# Designing a nanobody against an Acetobacteraceae carrier domain

The target is a carrier domain-containing protein from Acetobacteraceae, possibly just one domain of it. The site combines its N-terminal loop, the helix that follows, and neighbouring helices and loops.

Target sequence: MSRDGTTLRALLAEALRNNPVIDLSAPDVLARLDNPDADCAFDEVAMDSLGRLETCIWMEVNAAIPLREAEMLDHPGLMALATHLAARG

Starting nanobody, the first reference: QVQLQESGGGLVQPGGSLRLSCAASGDVSSIDFMGWYRQSPGKQRELVATINIVGIAVHVYSVKGRFTISRENAKNAWYLQMNSLKPEDTGVYYCHADLRSGDGSWGQGTQVTVSS

Computed backbone of the complex, before any changes:
Amino acid sequence: MSRDGTTLRALLAEALRNNPVIDLSAPDVLARLDNPDADCAFDEVAMDSLGRLETCIWMEVNAAIPLREAEMLDHPGLMALATHLAARG
Amino acid sequence: QVQLQESGGGLVQPGGSLRLSCAASGDVSSIDFMGWYRQSPGKQRELVATINIVGIAVHVYSVKGRFTISRENAKNAWYLQMNSLKPEDTGVYYCHADLRSGDGSWGQGTQVTVSS
């Protein structure tokens, strides 16, 4: 029992909205980013290694949350990654 | 457990300002993030801004430069200064505490209405 992941998911969603090298144009992706109960898999947004790097930089620079690309590969969606970050401490 | 109470909402004209307050009581030393969320009519609750225990704040793009989250440690209180308000900012504003251990807490909400 640690953090409930609510803010971590919201921060990851904001990182995706600010990511200049992924594709958010698919139907309903933006609405799902806003919905705290919704998921978005990173392959739905054309995430590649540059996209993961940009996400990791955004999270560390803006939110002071260290994030490694390997963690995004191991947890390849908003909800899985937020749950992982909440448990990581 | 942490209990949260919002205040400071109201009716304001476009371009106006409001300052929301969130008072926390209970096990406040366990708070990891304090945040403001809003729920506009017909929409889901969404993040507005959050601040961690060392004072690093994140504001979502739509409010950046207009809203500022802050913390007053001596009072266990958090604030959202809202300037240059737009009709799109209308909604119920909630504070939320993410705790280092235990479930997070939500306040009851305070209404902000931006209308001419």

Every structure and outcome here is computed, not measured. Numbering runs sequentially along each chain rather than by an antibody scheme. Each mutant is compared with the reference, the best design so far.

## D to H at position 98

What happens when this CDR3 aspartate becomes histidine?

Result: Predicted affinity falls sharply. Binder D98 hydrogen-bonds to the side chain and backbone of target T7, despite lying near the like-charged target D4. Histidine gives no reliable pose, suggesting that those bonds outweigh the repulsion.

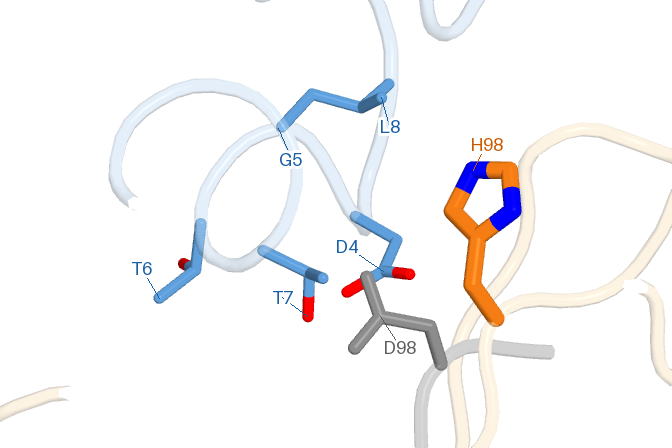
D to H at position 98 near target D4 and T7, with the old side chain gray, the new one orange and target residues blue. Throughout, dashed lines are the polar contacts of just the one model drawn; a bond that most other predictions lack is treated as absent in the text.

## D to N at position 32

How does an amide fare at this CDR1 position?

Result: The mutant ranks lower. Binder D32 forms a salt bridge with target R3. Asparagine keeps the shape but not the charge, which may explain why the complex becomes uncertain.

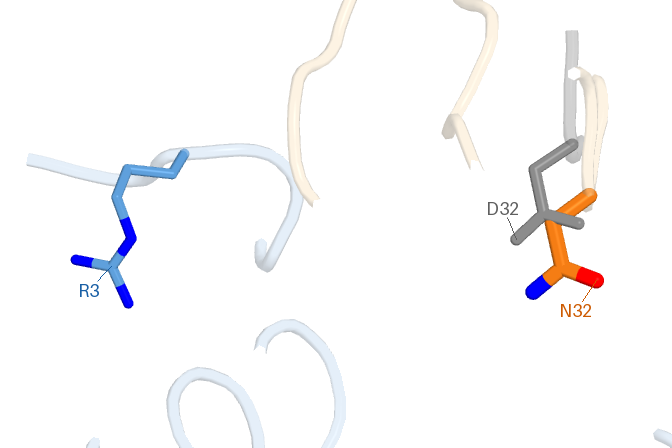
D to N at position 32 beside target R3.

## D to Y at position 98, L to F at position 99

What do two aromatic rings do in CDR3?

Result: Predicted affinity drops steeply. The binder gives up the aspartate that bonds to target T7 and a leucine that grazes target S2 and R3. No dependable pose emerges, and either mutation could be responsible.

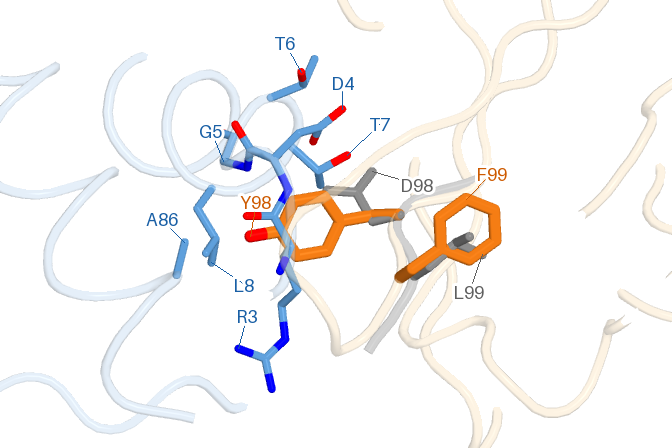
D to Y at position 98 and L to F at position 99, laid onto the reference pose near target R3, D4 and T7.

## I to E at position 56, G to T at position 104

What follows from a new acid in CDR2 and a threonine in CDR3?

Result: This pair ranks far lower. Binder I56 only brushes target N62, A63 and A64, and binder G104 brushes target D4. Such light contacts do not explain why the mutant cannot be placed reliably.

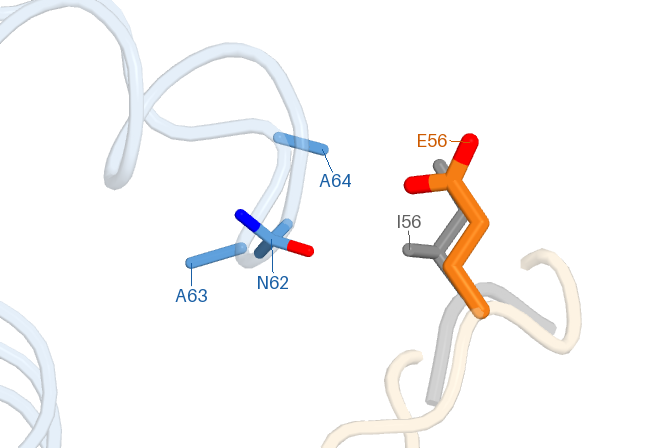
I to E at position 56 near target N62, A63 and A64.

## H to R at position 96

How does arginine compare with histidine here in CDR3?

Result: Predicted affinity rises greatly, and the mutant becomes the reference. Binder H96 hydrogen-bonds to target D4 and rests against target T6. Arginine forms a salt bridge with D4 and hydrogen-bonds to T6 while still packing there. Its long, positive side chain likely suits an acid bordered by hydroxyl groups. Binder F33 and Y37 also gain packing against target L8 and A10, respectively.

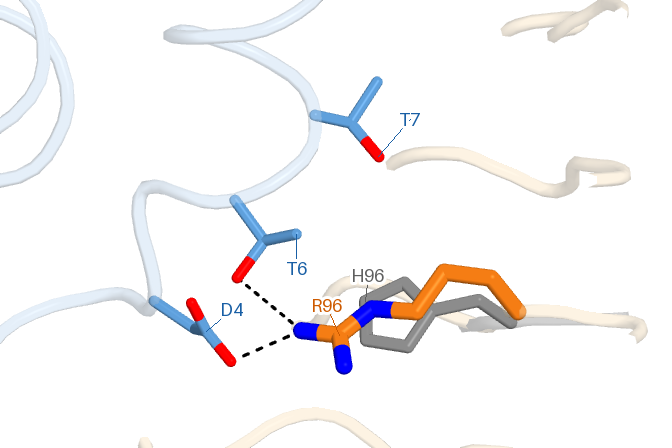
H to R at position 96 with target D4, T6 and T7.

## D to A at position 98

What if this CDR3 side chain shrinks to a methyl group?

Result: The mutant ranks much lower. Binder D98 both packs against and hydrogen-bonds to target T7. Alanine removes the charge near target D4 but cannot make those side-chain bonds, and the pose is unresolved. Bulk alone is therefore unlikely to explain the losses here.

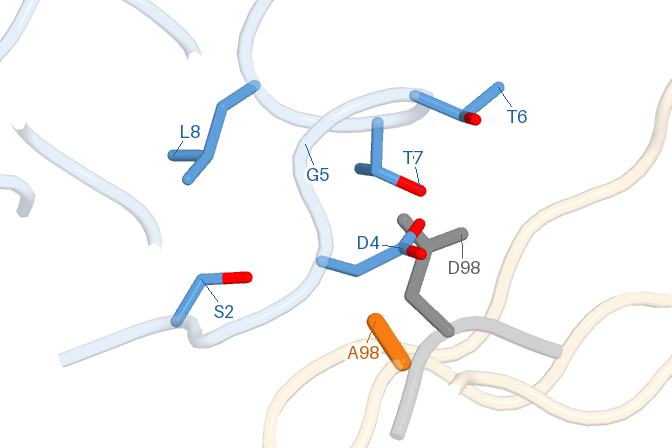
D to A at position 98 near target D4 and T7.

## N to M at position 52, L to F at position 99

How do larger hydrophobic residues fare in CDR2 and CDR3?

Result: Predicted affinity falls a long way. Binder N52 has only glancing contact with target A63, as does binder L99 with target R3 and D4. The mutant has no convincing pose, and the contacts single out neither mutation.

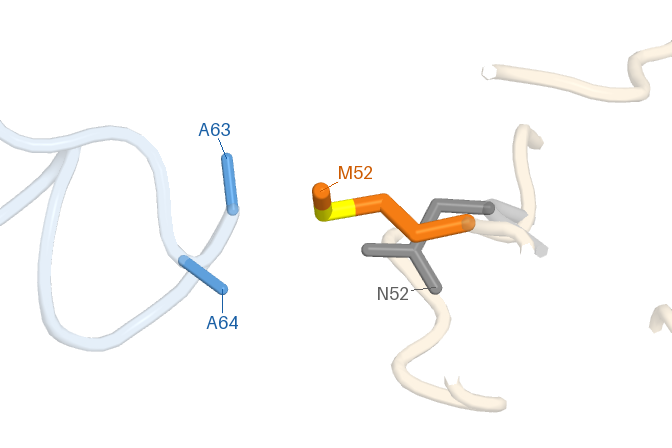
N to M at position 52 beside target A63 and A64.

## D to Y at position 98

What does this CDR3 tyrosine do by itself?

Result: It ranks far below the reference. The aspartate's bonds to target T7 give way to an uncertain complex, with binder L99 unchanged. Tyrosine can hydrogen-bond, but probably not with the geometry of a short carboxylate.

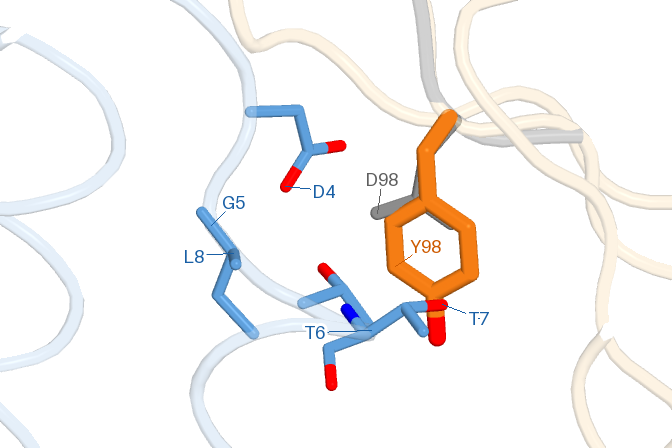
D to Y at position 98, laid onto the reference pose near target D4 and T7.

## R to H at position 96, L to T at position 99

What happens when histidine returns to CDR3 alongside a threonine?

Result: Predicted affinity is much lower. Histidine still packs against target T6 but lacks arginine's hydrogen bond there and its salt bridge to target D4. Threonine makes no consistent contact where leucine grazes target R3 and D4, and binder G104 loses a backbone bond to D4. The earlier single mutation implicates histidine, though threonine may contribute.

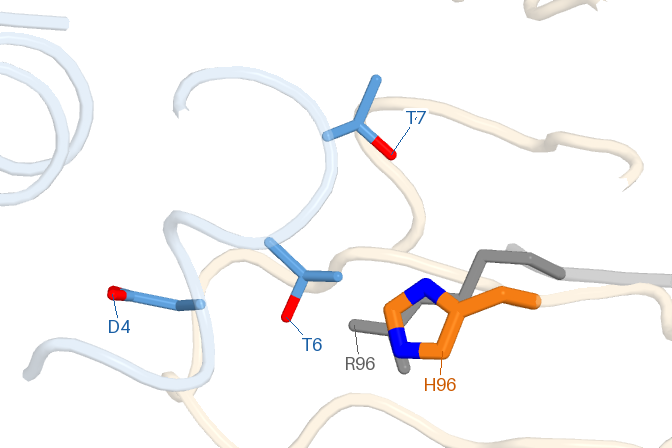
R to H at position 96 with target D4, T6 and T7.

## R to G at position 96

What if this CDR3 side chain is removed?

Result: The ranking falls steeply. Arginine's contacts with target D4 and T6 disappear, and glycine merely skims target S2 in a different pose. Arginine seems to help set the nanobody's orientation.

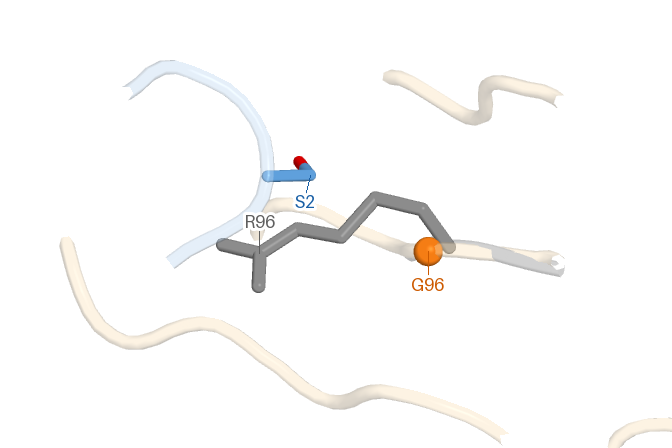
R to G at position 96 near target S2, with the old binder laid onto the new pose.

## L to V at position 99, G to T at position 102

How do two beta-branched residues fare in CDR3?

Result: Predicted affinity rises, and both mutations enter the reference. The old residues only brush the target's N-terminal loop. Now binder V99 hydrogen-bonds through its backbone to target S2, and binder T102 pairs backbone to backbone with target R3. Beta-branching may favor an extended shape suited to such bonds, but neither mutation is tested alone.

Elsewhere, binder D32 trades its salt bridge to target R3 for a bond to the target M1 backbone. Binder Y37 and Q44 gain packing on target T6 and P36, respectively, while binder F33 leaves target T7 and L8.

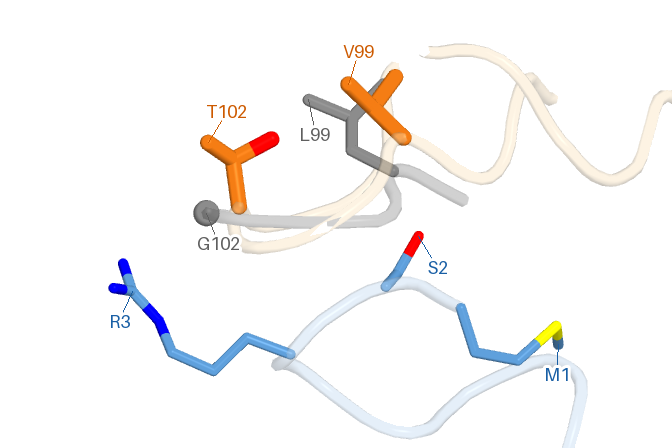
L to V at position 99 and G to T at position 102 with target M1, S2 and R3.

## R to K at position 96, D to K at position 103

What do two lysines do in CDR3?

Result: The mutant ranks far lower. Binder K96 keeps the salt bridge to target D4 and packing on target T6, but loses the hydrogen bond that arginine now makes to target T7. Binder D103 packs against D4 despite their like charges, whereas K103 scarcely reaches it. Binder D32 also swings from target M1 back to R3. The mutations' separate effects are unclear.

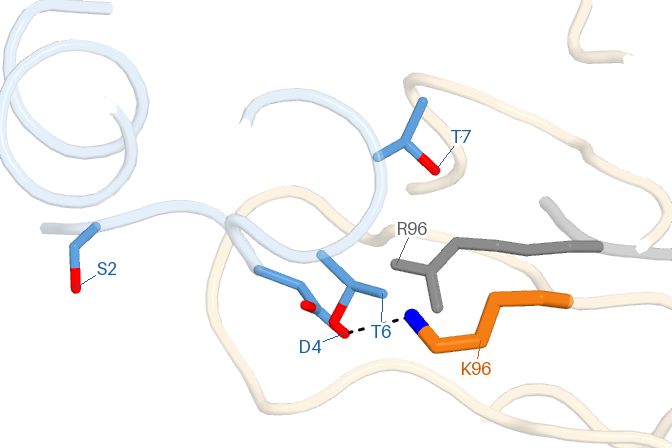
R to K at position 96 with target S2, D4, T6 and T7.

## D to W at position 32

What does a large aromatic ring do in CDR1?

Result: Predicted affinity drops sharply. Tryptophan replaces the bond to the target M1 backbone with packing on target L8 and A86. Binder F33 gains packing too, but binder R96 loses its bond to target T7, and binder Y37 and Q44 lose contacts. The added hydrophobic contact apparently cannot offset these disruptions.

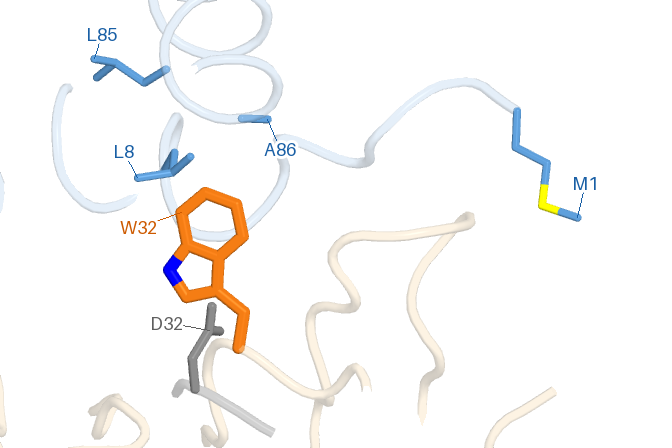
D to W at position 32 with target M1, L8 and A86.

## R to K at position 96

How does this CDR3 lysine fare alone?

Result: It ranks much lower. The salt bridge to target D4 and packing on target T6 remain, but the bond to target T7 goes, as does binder D98's bond to target S2. New packing by binder F33 and T50 does not compensate. Arginine's broad guanidinium group probably links partners that lysine's single amine cannot.

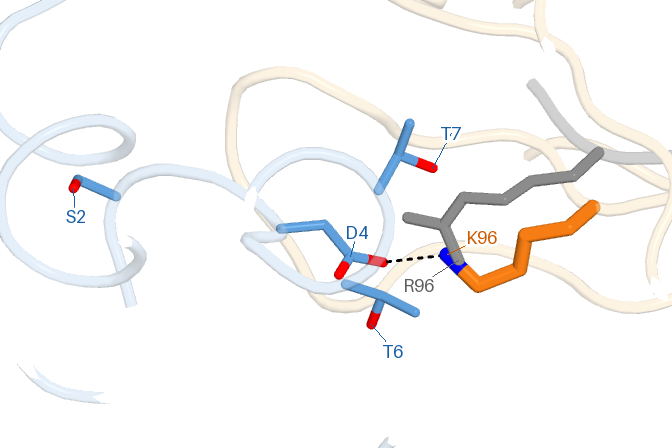
R to K at position 96 with target D4, T6 and T7.

## T to N at position 50, N to I at position 52

What comes of changing these two CDR2 residues together?

Result: Predicted affinity falls heavily. Binder T50 lightly touches target T7 and L11, and binder N52 target A63 and A64. The mutant finds no reliable pose, which these faint contacts leave unexplained.

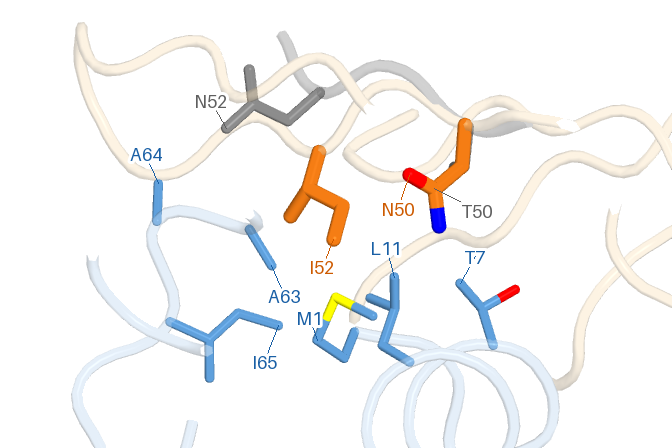
T to N at position 50 and N to I at position 52, laid onto the reference pose near target T7, L11, A63 and A64.

## R to E at position 96

What does reversing this CDR3 charge do?

Result: The mutant ranks far lower. Arginine's contacts with target D4, T6 and T7 give way to an unresolved pose, plausibly because glutamate repels D4.

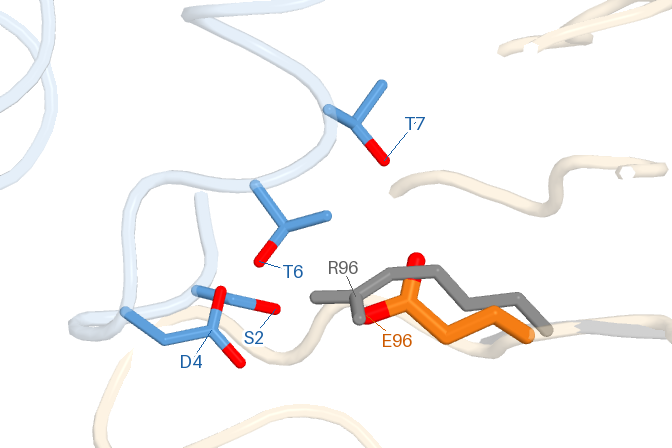
R to E at position 96, laid onto the reference pose near target D4, T6 and T7.

## The final design

The best design carries H to R at position 96, L to V at position 99 and G to T at position 102. It ranks far above the start, with a confidently predicted interface.

Final sequence: QVQLQESGGGLVQPGGSLRLSCAASGDVSSIDFMGWYRQSPGKQRELVATINIVGIAVHVYSVKGRFTISRENAKNAWYLQMNSLKPEDTGVYYCRADVRSTDGSWGQGTQVTVSS

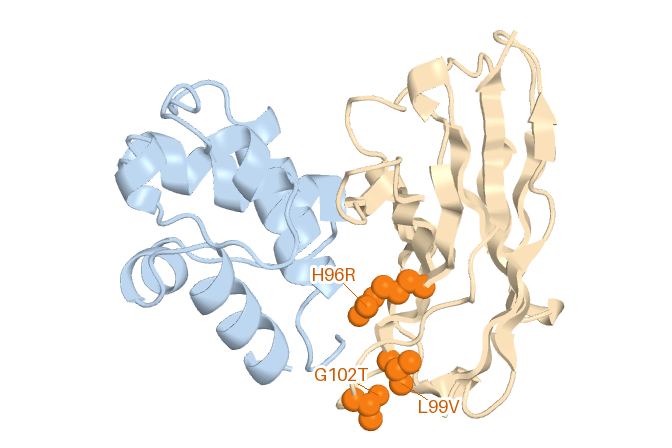
The final complex, with the target pale blue, the binder pale orange and the mutated side chains as orange spheres.

## What does this target want from a binder?

The predictions favor a polar CDR3 lying along the target's N-terminus: arginine at binder position 96 for target D4, T6 and T7, and aspartate at 98 for target S2 and T7. Valine at 99 and threonine at 102 are favored as a pair, making backbone bonds. Aspartate at 32 outranks both replacements tried.

Binder F33, Y37, L47 and V58 supply hydrophobic packing on target I65, T6, A10 and L11, respectively, though none is varied here.

The predictions argue against replacing binder R96, even with lysine, removing D98 to relieve its like-charge contact, or trading polar bonds for bulk at 32. Lightly contacting CDR2 positions also call for caution, since every paired mutation involving them ranks far lower.